The target is an ACT domain-containing protein from Aestuariispira.

Target sequence: MACFSVHAKSDPGSLPRVLEPFAKRGLVPAQVHVTRDRDDNGLLQIDLQMADMDLDTATTIGRSLNQIFGIQSVLVSEKVTG

Starting antibody Fv, numbered sequentially along each chain: VH: QVQLQESGPGLVAPSQSLSITCTVSGFSLTSYDVNWVRQPPGKGLEWLGMIFTIGNISYNSALKSRLSISKDNSKSQVFLKMNSLHTDDTARYYCARGRVPPFDYWGQGTTLTVSS VL: DIVLTQSPASLSASVGETVTITCRASGNINKKLAWYQQKQGKSPQLLVYYADNLQDGVPSRFSGSGSGTQYSLKINSLQPEDFGSYYCQHFAVPPLTFGGGTKLEIK

Modelled complex:
Amino acid sequence: MACFSVHAKSDPGSLPRVLEPFAKRGLVPAQVHVTRDRDDNGLLQIDLQMADMDLDTATTIGRSLNQIFGIQSVLVSEKVTG
Amino acid sequence: QVQLQESGPGLVAPSQSLSITCTVSGFSLTSYDVNWVRQPPGKGLEWLGMIFTIGNISYNSALKSRLSISKDNSKSQVFLKMNSLHTDDTARYYCARGRVPPFDYWGQGTTLTVSS
Amino acid sequence: DIVLTQSPASLSASVGETVTITCRASGNINKKLAWYQQKQGKSPQLLVYYADNLQDGVPSRFSGSGSGTQYSLKINSLQPEDFGSYYCQHFAVPPLTFGGGTKLEIK
């Protein structure tokens, strides 16, 4: 399972912009979790999980996310099934 | 008050395994990533890996075959395990809180010596 | 993996001087770079993040700059307490590698 950990500016457009690269590729995330940072530093935490996605594809999408306006950090990883 | 504290065995023989525990306080492991970093005596910092808030893990590629990172959110503990120890694994091992700002709090580190 | 090349490896300077340490990335890290200070026998401490944001509590004589693949840490009016080692680190894509370090010695 490929996981995308995204920290973005708390801006109304940030979540739609993060979702767009997945929609362009015809992909539906298995899970999306969004949290507004309670420390009020203007940060939005977006965690996306993709089933059956290879690491090369995940890395390519991660690069696209990292170029989006308002994105401060994008880290891509694999979830170890336990 | 944010704190991280590492605890480990101190001295271990070659070919055995290392287990270090990072105990955190002042923040939740469901809100912050945790990273492992080591520093051999007189040398620089080497990133070992991280565990994300949702439990997924990223490893240093050179060490991936020997490393295992896990956590227990309810105990506020993160675990580092390393197999097949070699004398080159002698170092001070740190855990650090990640994200924004990155690595803003570090533990004091714990020294591992790998020697016969 | 992105490799960070830090220079110089060591540096001697007098109190009151201005020094600059550089960090070059093998690929574009888009300002996803941090600087750490490590005093002898102590844990690293964050100085600068996102290339140019000063961490709370860090003296204003420290500043970071850069973009793309080229980054710098500048220390104005060097003080005796600035002795130690300095490391850059990127957080653009795992592995989150460190530079090789710069040892700063005060004359």
């Amino acid at each position: 399972m490929a996981c995308f950990s995204v920290h973005a500016k708390s801006d109304p457009g940030s979540l739609p912009r993060v979702l767009e690269p997945f929609a362009k590729r015809g992909l539906v995330p298995a899970q999306v979790h969004v949290t507004r940072d309670r420390d009020d530093n203007g940060l939005l935490q977006i965690d996306l999980q993709m089933a059956d996605m290879d690491l090369d594809t995940a890395t390519t999408i991660g690069r696209s996310l990292n170029q989006i306006f308002g994105i401060q950090s994008v880290l891509v990883s694999e979830k170890v099934t336990g | 008050q944010v704190q991280l504290q590492e605890s480990g065995p101190g001295l271990v023989a070659p070919s055995q395994s290392l287990s270090i525990t990072c105990t955190v306080s002042g923040f939740s492991l469901t809100s912050y990533d945790v990273n492992w970093v080591r520093q051999p005596p007189g040398k620089g910092l080497e990133w070992l890996g991280m565990i994300f808030t949702i439990g997924n893990i990223s490893y240093n590629s050179a060490l991936k075959s020997r490393l295992s990172i896990s956590k227990d959110n309810s105990k506020s503990q993160v675990f580092l395990k390393m197999n097949s120890l070699h004398t080159d694994d002698t170092a001070r091992y740190y855990c650090a809180r990640g994200r924004v700002p990155p690595f803003d709090y570090w533990g004091q580190g714990t020294t591992l010596t790998v020697s016969s | 993996d992105i490799v960070l090349t830090q220079s110089p490896a060591s540096l001697s300077a007098s109190v009151g001087e201005t020094v600059t340490i550089t960090c070059r990335a093998s690929g574009n890290i888009n300002k996803k770079l941090a600087w750490y200070q490590q005093k002898q026998g102590k844990s690293p401490q964050l100085l600068v993040y996102y290339a140019d944001n000063l961490q709370d509590g860090v003296p204003s004589r420290f500043s970071g700059s850069g973009s793309g693949t080229q980054y710098s840490l500048k220390i104005n009016s060097l003080q005796p307490e600035d002795f130690g080692s300095y490391y850059c680190q990127h957080f653009a894509v795992p592995p989150l590698t460190f530079g090789g370090g710069t040892k700063l010695e005060i004359k």

Nothing here is measured: all structures and effects on binding are computed predictions.

## Mutant 1

Problem: Does VH R99->L + VL F91->Y weaken or strengthen association with the target?

Solution: It is predicted to weaken it, so the starting design remains the incumbent. VH R99, in CDR-H3, hydrogen-bonds to target S5 and H7, which a leucine side chain cannot do. VL F91, in CDR-L3, only grazes target L75. Lost bonds are a plausible cause, but the mutant cannot be placed reliably.

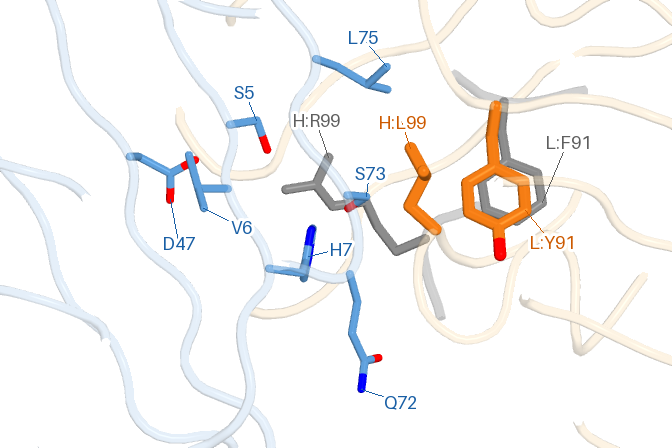
VH R99->L + VL F91->Y, with old side chains gray, new ones orange, and target residues, including S5, H7 and L75, blue. Only one of the repeated predictions is pictured each time, with dashes for its possible hydrogen bonds; the text goes by what most predictions agree on, which may be fewer bonds.

## Mutant 2

Problem: Which binds more tightly, VH F52->L + VL V93->A or the incumbent?

Solution: The incumbent, by prediction. VH F52, in CDR-H2, lies against target strand residues S5, L75 and S77, while VL V93 just brushes L75. Smaller side chains may cover this surface less well, though the mutant's pose is uncertain.

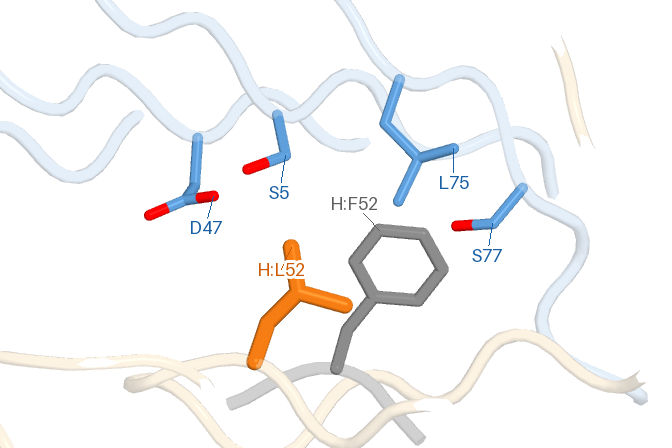
VH F52->L near target S5, L75 and S77.

## Mutant 3

Problem: Evaluate VL K32->S + VL F91->L: better binder, worse binder, or equivalent?

Solution: About equivalent in the model, and the incumbent stays. VL K32, in CDR-L1, hydrogen-bonds to the backbone of target Q72, and VL F91 has little contact. Neither seems essential, but no dependable pose shows what their replacements do.

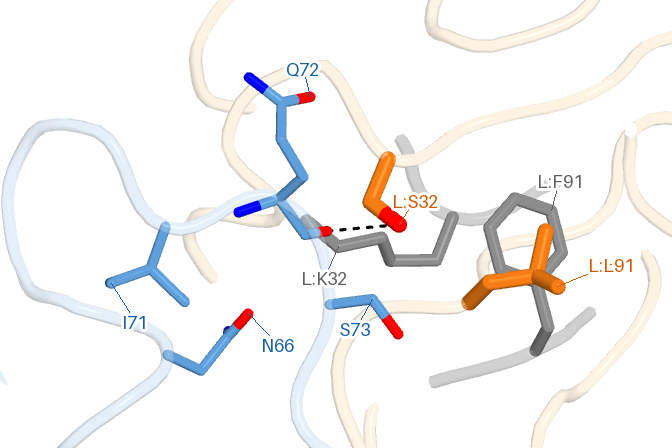
VL K32->S + VL F91->L near target N66, Q72 and S73.

## Mutant 4

Problem: If VL K32->R were made, would it lose grip on the target?

Solution: No, its grip is expected to tighten, and it becomes the incumbent. Where lysine bonds to the target Q72 backbone, arginine bonds to the backbones of N66 and I71 and the N66 side chain, and rests against N66 and Q72. Its branched guanidinium group probably suits this cluster of hydrogen-bond acceptors. VH R99 also gains a bond to the target S5 backbone.

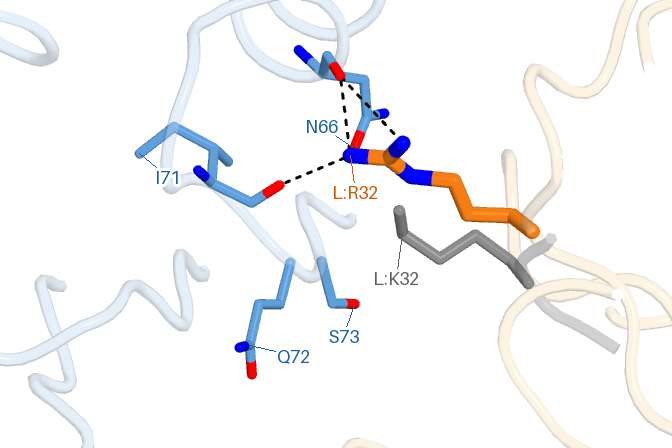
VL K32->R near target N66, I71 and Q72.

## Mutant 5

Problem: Does VH S58->L + VL A92->P weaken or strengthen association?

Solution: It greatly weakens predicted association and is dropped. VH S58 skims target S77, and VL A92 skims target N66, V74 and L75. These faint contacts do not explain the loss, and the mutant has no reliable pose. Proline might distort CDR-L3, or leucine might crowd the interface.

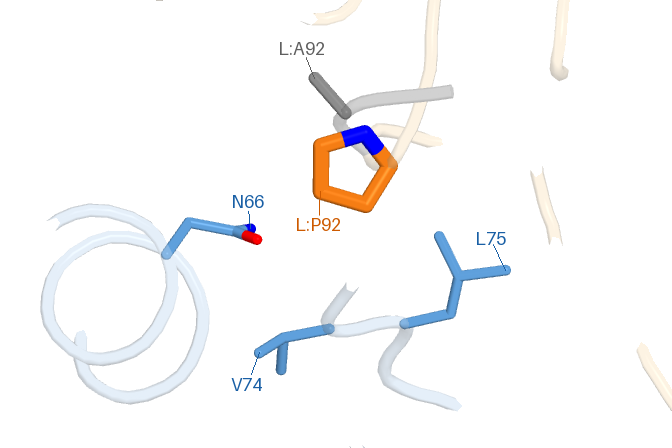
VL A92->P, laid onto the earlier pose, near target N66, V74 and L75.

## Mutant 6

Problem: Compare VH S31->R + VL P94->L with the incumbent: which binds more tightly?

Solution: The mutant, by a wide predicted margin, so both mutations carry forward. In CDR-H1, VH S31 hardly meets target D37 and Q45, whereas R31 bonds to Q45 through its own backbone. In CDR-L3, VL L94 keeps proline's contact with target L75 and adds S77. Meanwhile VH F52 loses its packing against target S77, and VL L96 against L75. Either mutation could supply the gain.

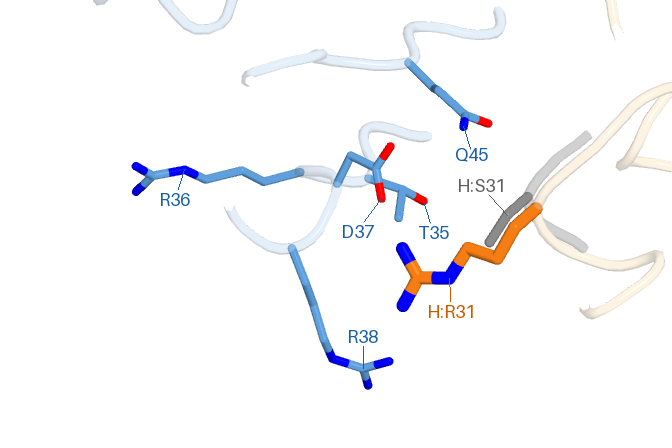
VH S31->R near target D37, R38 and Q45.

## Mutant 7

Problem: Evaluate VL F91->Y + VL A92->I: better, worse, or equivalent?

Solution: A better predicted binder, and the new incumbent. VL Y91 remains as peripheral as phenylalanine. VL I92 turns alanine's light touch on target N66 into packing and a hydrogen bond from its own backbone, although VL Y50 loses its contacts with target Q72. The contacts point toward isoleucine, but it is not tested alone.

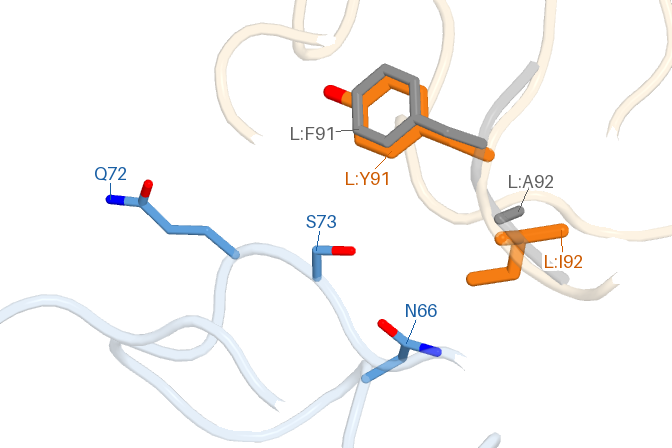
VL F91->Y + VL A92->I near target N66, Q72 and S73.

## Mutant 8

Problem: Would VH R99->K + VH P101->H lose grip on the target?

Solution: Yes, its modelled grip loosens, and the incumbent stands. VH R99 bonds to target S5 and H7 and also lies against S73 and L75. Of these, lysine keeps only H7, and it forms salt bridges with target D37 and D40. Neither residue at VH 101 makes steady contact, and VH R31 loses its bond to target Q45. The new charge pairs apparently fail to compensate.

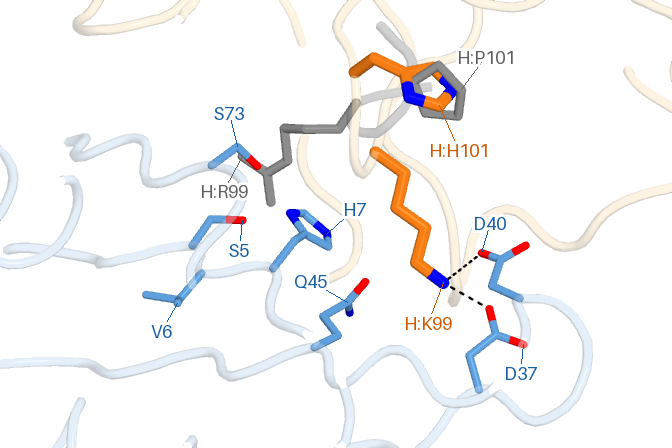
VH R99->K + VH P101->H near target S5, H7, D37 and D40.

## Mutant 9

Problem: Does VH F52->R weaken or strengthen association?

Solution: It weakens it sharply in the model and is discarded. Phenylalanine covers target S5 and L75. Arginine bonds to S5 and forms a salt bridge with target D47, but leaves L75. The bonds from VH R31 to target Q45 and VH R99 to target S5 also disappear. This spot seems to need nonpolar coverage more than charge pairing.

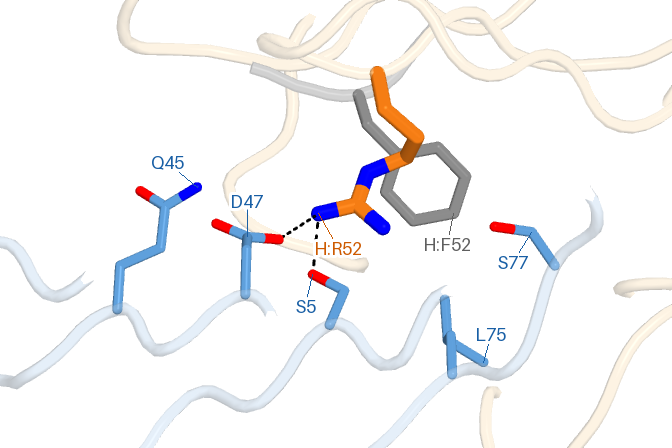
VH F52->R near target S5, D47 and L75.

## Mutant 10

Problem: Which binds more tightly, VH P101->H or the incumbent?

Solution: The incumbent is predicted to, and is retained. This CDR-H3 proline has no lasting target contact, while histidine bonds to target H7 and S73 and touches L75. However, VH R99 loses its hold on target S5, and VH R31 its bond to Q45. Proline may shape the loop in a way that positions VH R99.

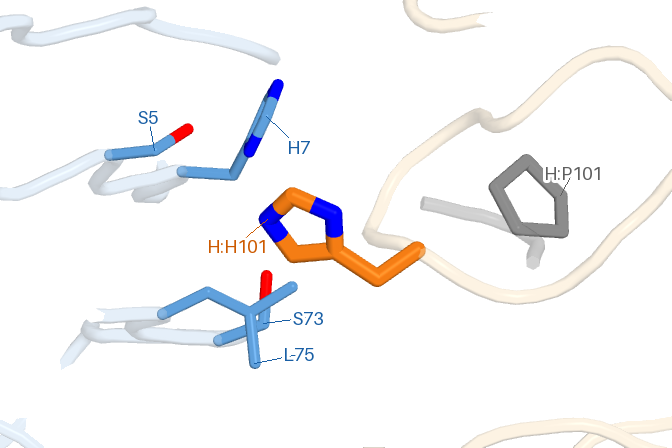
VH P101->H near target H7, S73 and L75, with the old binder laid onto the new pose.

## Mutant 11

Problem: Evaluate VH I54->V + VL R32->S: better, worse, or equivalent?

Solution: A far worse binder by prediction, so neither is kept. In CDR-H2, the shorter valine gives up isoleucine's packing against target D47. Serine replaces arginine's network at target N66 and I71 with a bond to the Q72 backbone. The pose shifts and VH M50 leaves target L75, suggesting lost anchoring from either or both mutations.

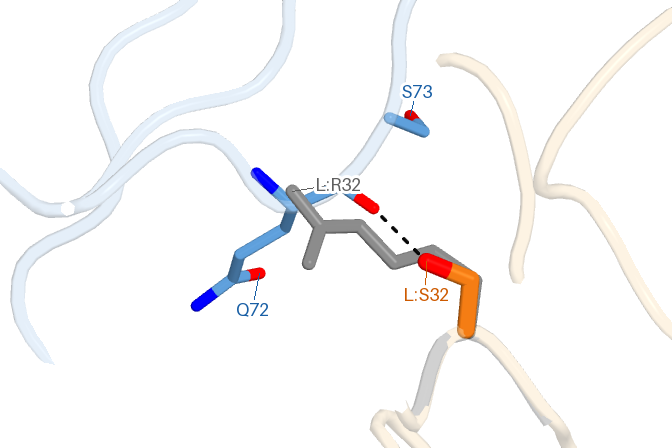
VL R32->S near target Q72 and S73, with the old binder laid onto the new pose.

## Mutant 12

Problem: If VH R99->F + VL R32->S were made, would it lose grip?

Solution: Yes, its computed grip loosens greatly, and it is set aside. VH F99 contacts target H7, D37, L43 and Q45 and bonds to H7 through its backbone, but its ring cannot replace arginine's bond to S5. VL S32 again misses target N66 and I71. Disrupting both polar networks probably explains the loss.

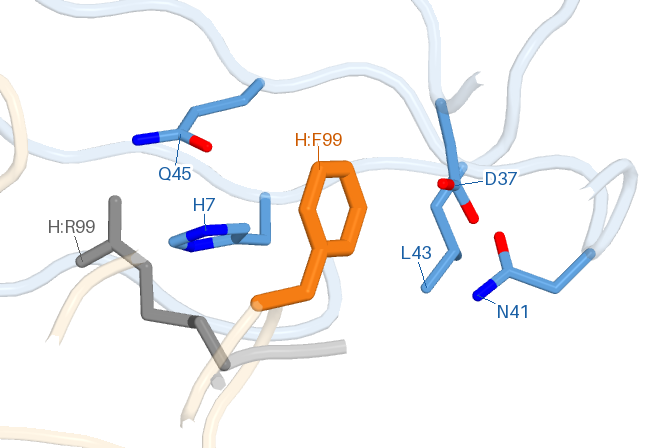
VH R99->F near target H7, L43 and Q45, with the old binder laid onto the new pose.

## Mutant 13

Problem: Does VH F52->T weaken or strengthen association?

Solution: Predicted association is much weaker, so phenylalanine stays. Threonine scarcely reaches target S5 and misses L75, and VH N56 loses its bond to target S77. The small side chain probably leaves the ring's space unfilled.

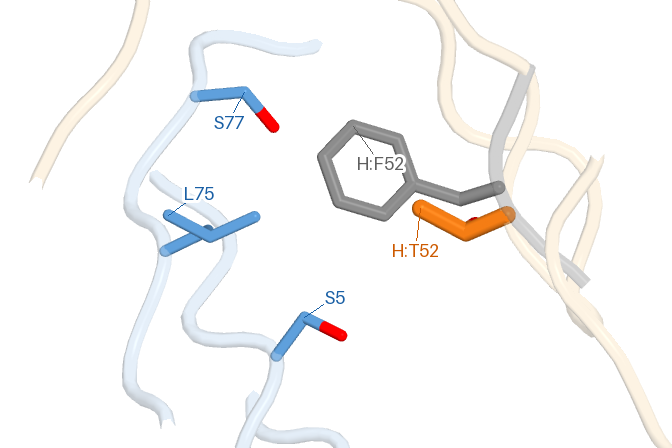
VH F52->T near target S5, L75 and S77.

## Mutant 14

Problem: Compare VH F52->S with the incumbent: which binds more tightly?

Solution: The incumbent, by a large computed margin. Serine makes no persistent contact where the ring covers target S5 and L75. VH T53 gains a bond to target D47, but VH R31, M50 and N56 lose their links to target Q45, L75 and S77, respectively. The ring may therefore support surrounding contacts too.

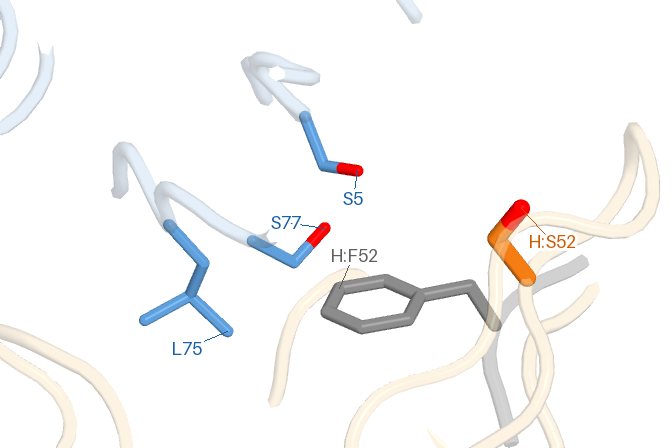
VH F52->S near target S5, L75 and S77.

## Mutant 15

Problem: Evaluate VH R31->H + VH T53->Y: better, worse, or equivalent?

Solution: Roughly equivalent in predicted binding, and neither is adopted. Histidine keeps the backbone bond to target Q45 without placing arginine's positive charge near target R38. Tyrosine, in CDR-H2, presses against target Q45 and D47, which threonine only grazes, and bonds to D47. VL V93 gains contact with target R63, but VH N56 loses its bond to target S77. Gains and losses may cancel.

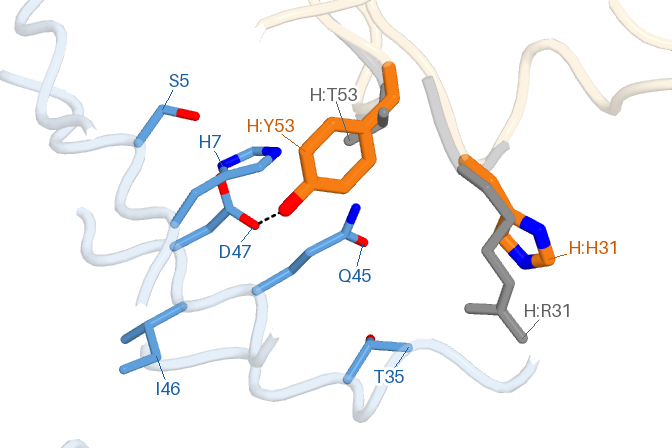
VH R31->H + VH T53->Y near target T35, Q45 and D47.

## The final design

The best design overall is mutant 7, predicted to bind far better than the start, with moderate confidence in its interface. It carries VH S31->R + VL K32->R + VL F91->Y + VL A92->I + VL P94->L.

Final sequence: VH: QVQLQESGPGLVAPSQSLSITCTVSGFSLTRYDVNWVRQPPGKGLEWLGMIFTIGNISYNSALKSRLSISKDNSKSQVFLKMNSLHTDDTARYYCARGRVPPFDYWGQGTTLTVSS VL: DIVLTQSPASLSASVGETVTITCRASGNINKRLAWYQQKQGKSPQLLVYYADNLQDGVPSRFSGSGSGTQYSLKINSLQPEDFGSYYCQHYIVLPLTFGGGTKLEIK

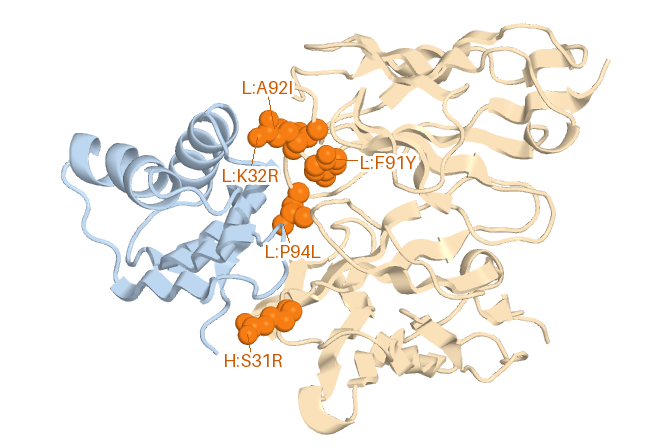
The final complex, with the target pale blue, the binder pale orange and side chains that differ from the start as orange spheres.

## What the target wants

The predictions favor nonpolar coverage of target L75 by VH M50, VH F52 and VL L94, with the clearest evidence for phenylalanine at VH 52. They favor arginine at VL 32, bonding to target N66 and I71. Arginine also appears preferred at VH 99, facing target S5 and H7, though it is only ever replaced alongside another mutation. VH R31 and VL I92 add backbone bonds to target Q45 and N66, so their side-chain requirements are less certain.

The predictions argue against small polar residues or arginine at VH 52, histidine in place of VH P101 and, less conclusively, serine in place of VL R32. The pair VH S58->L + VL A92->P is also best avoided, as are new salt bridges or hydrogen bonds gained at the expense of contacts around target S5 and L75.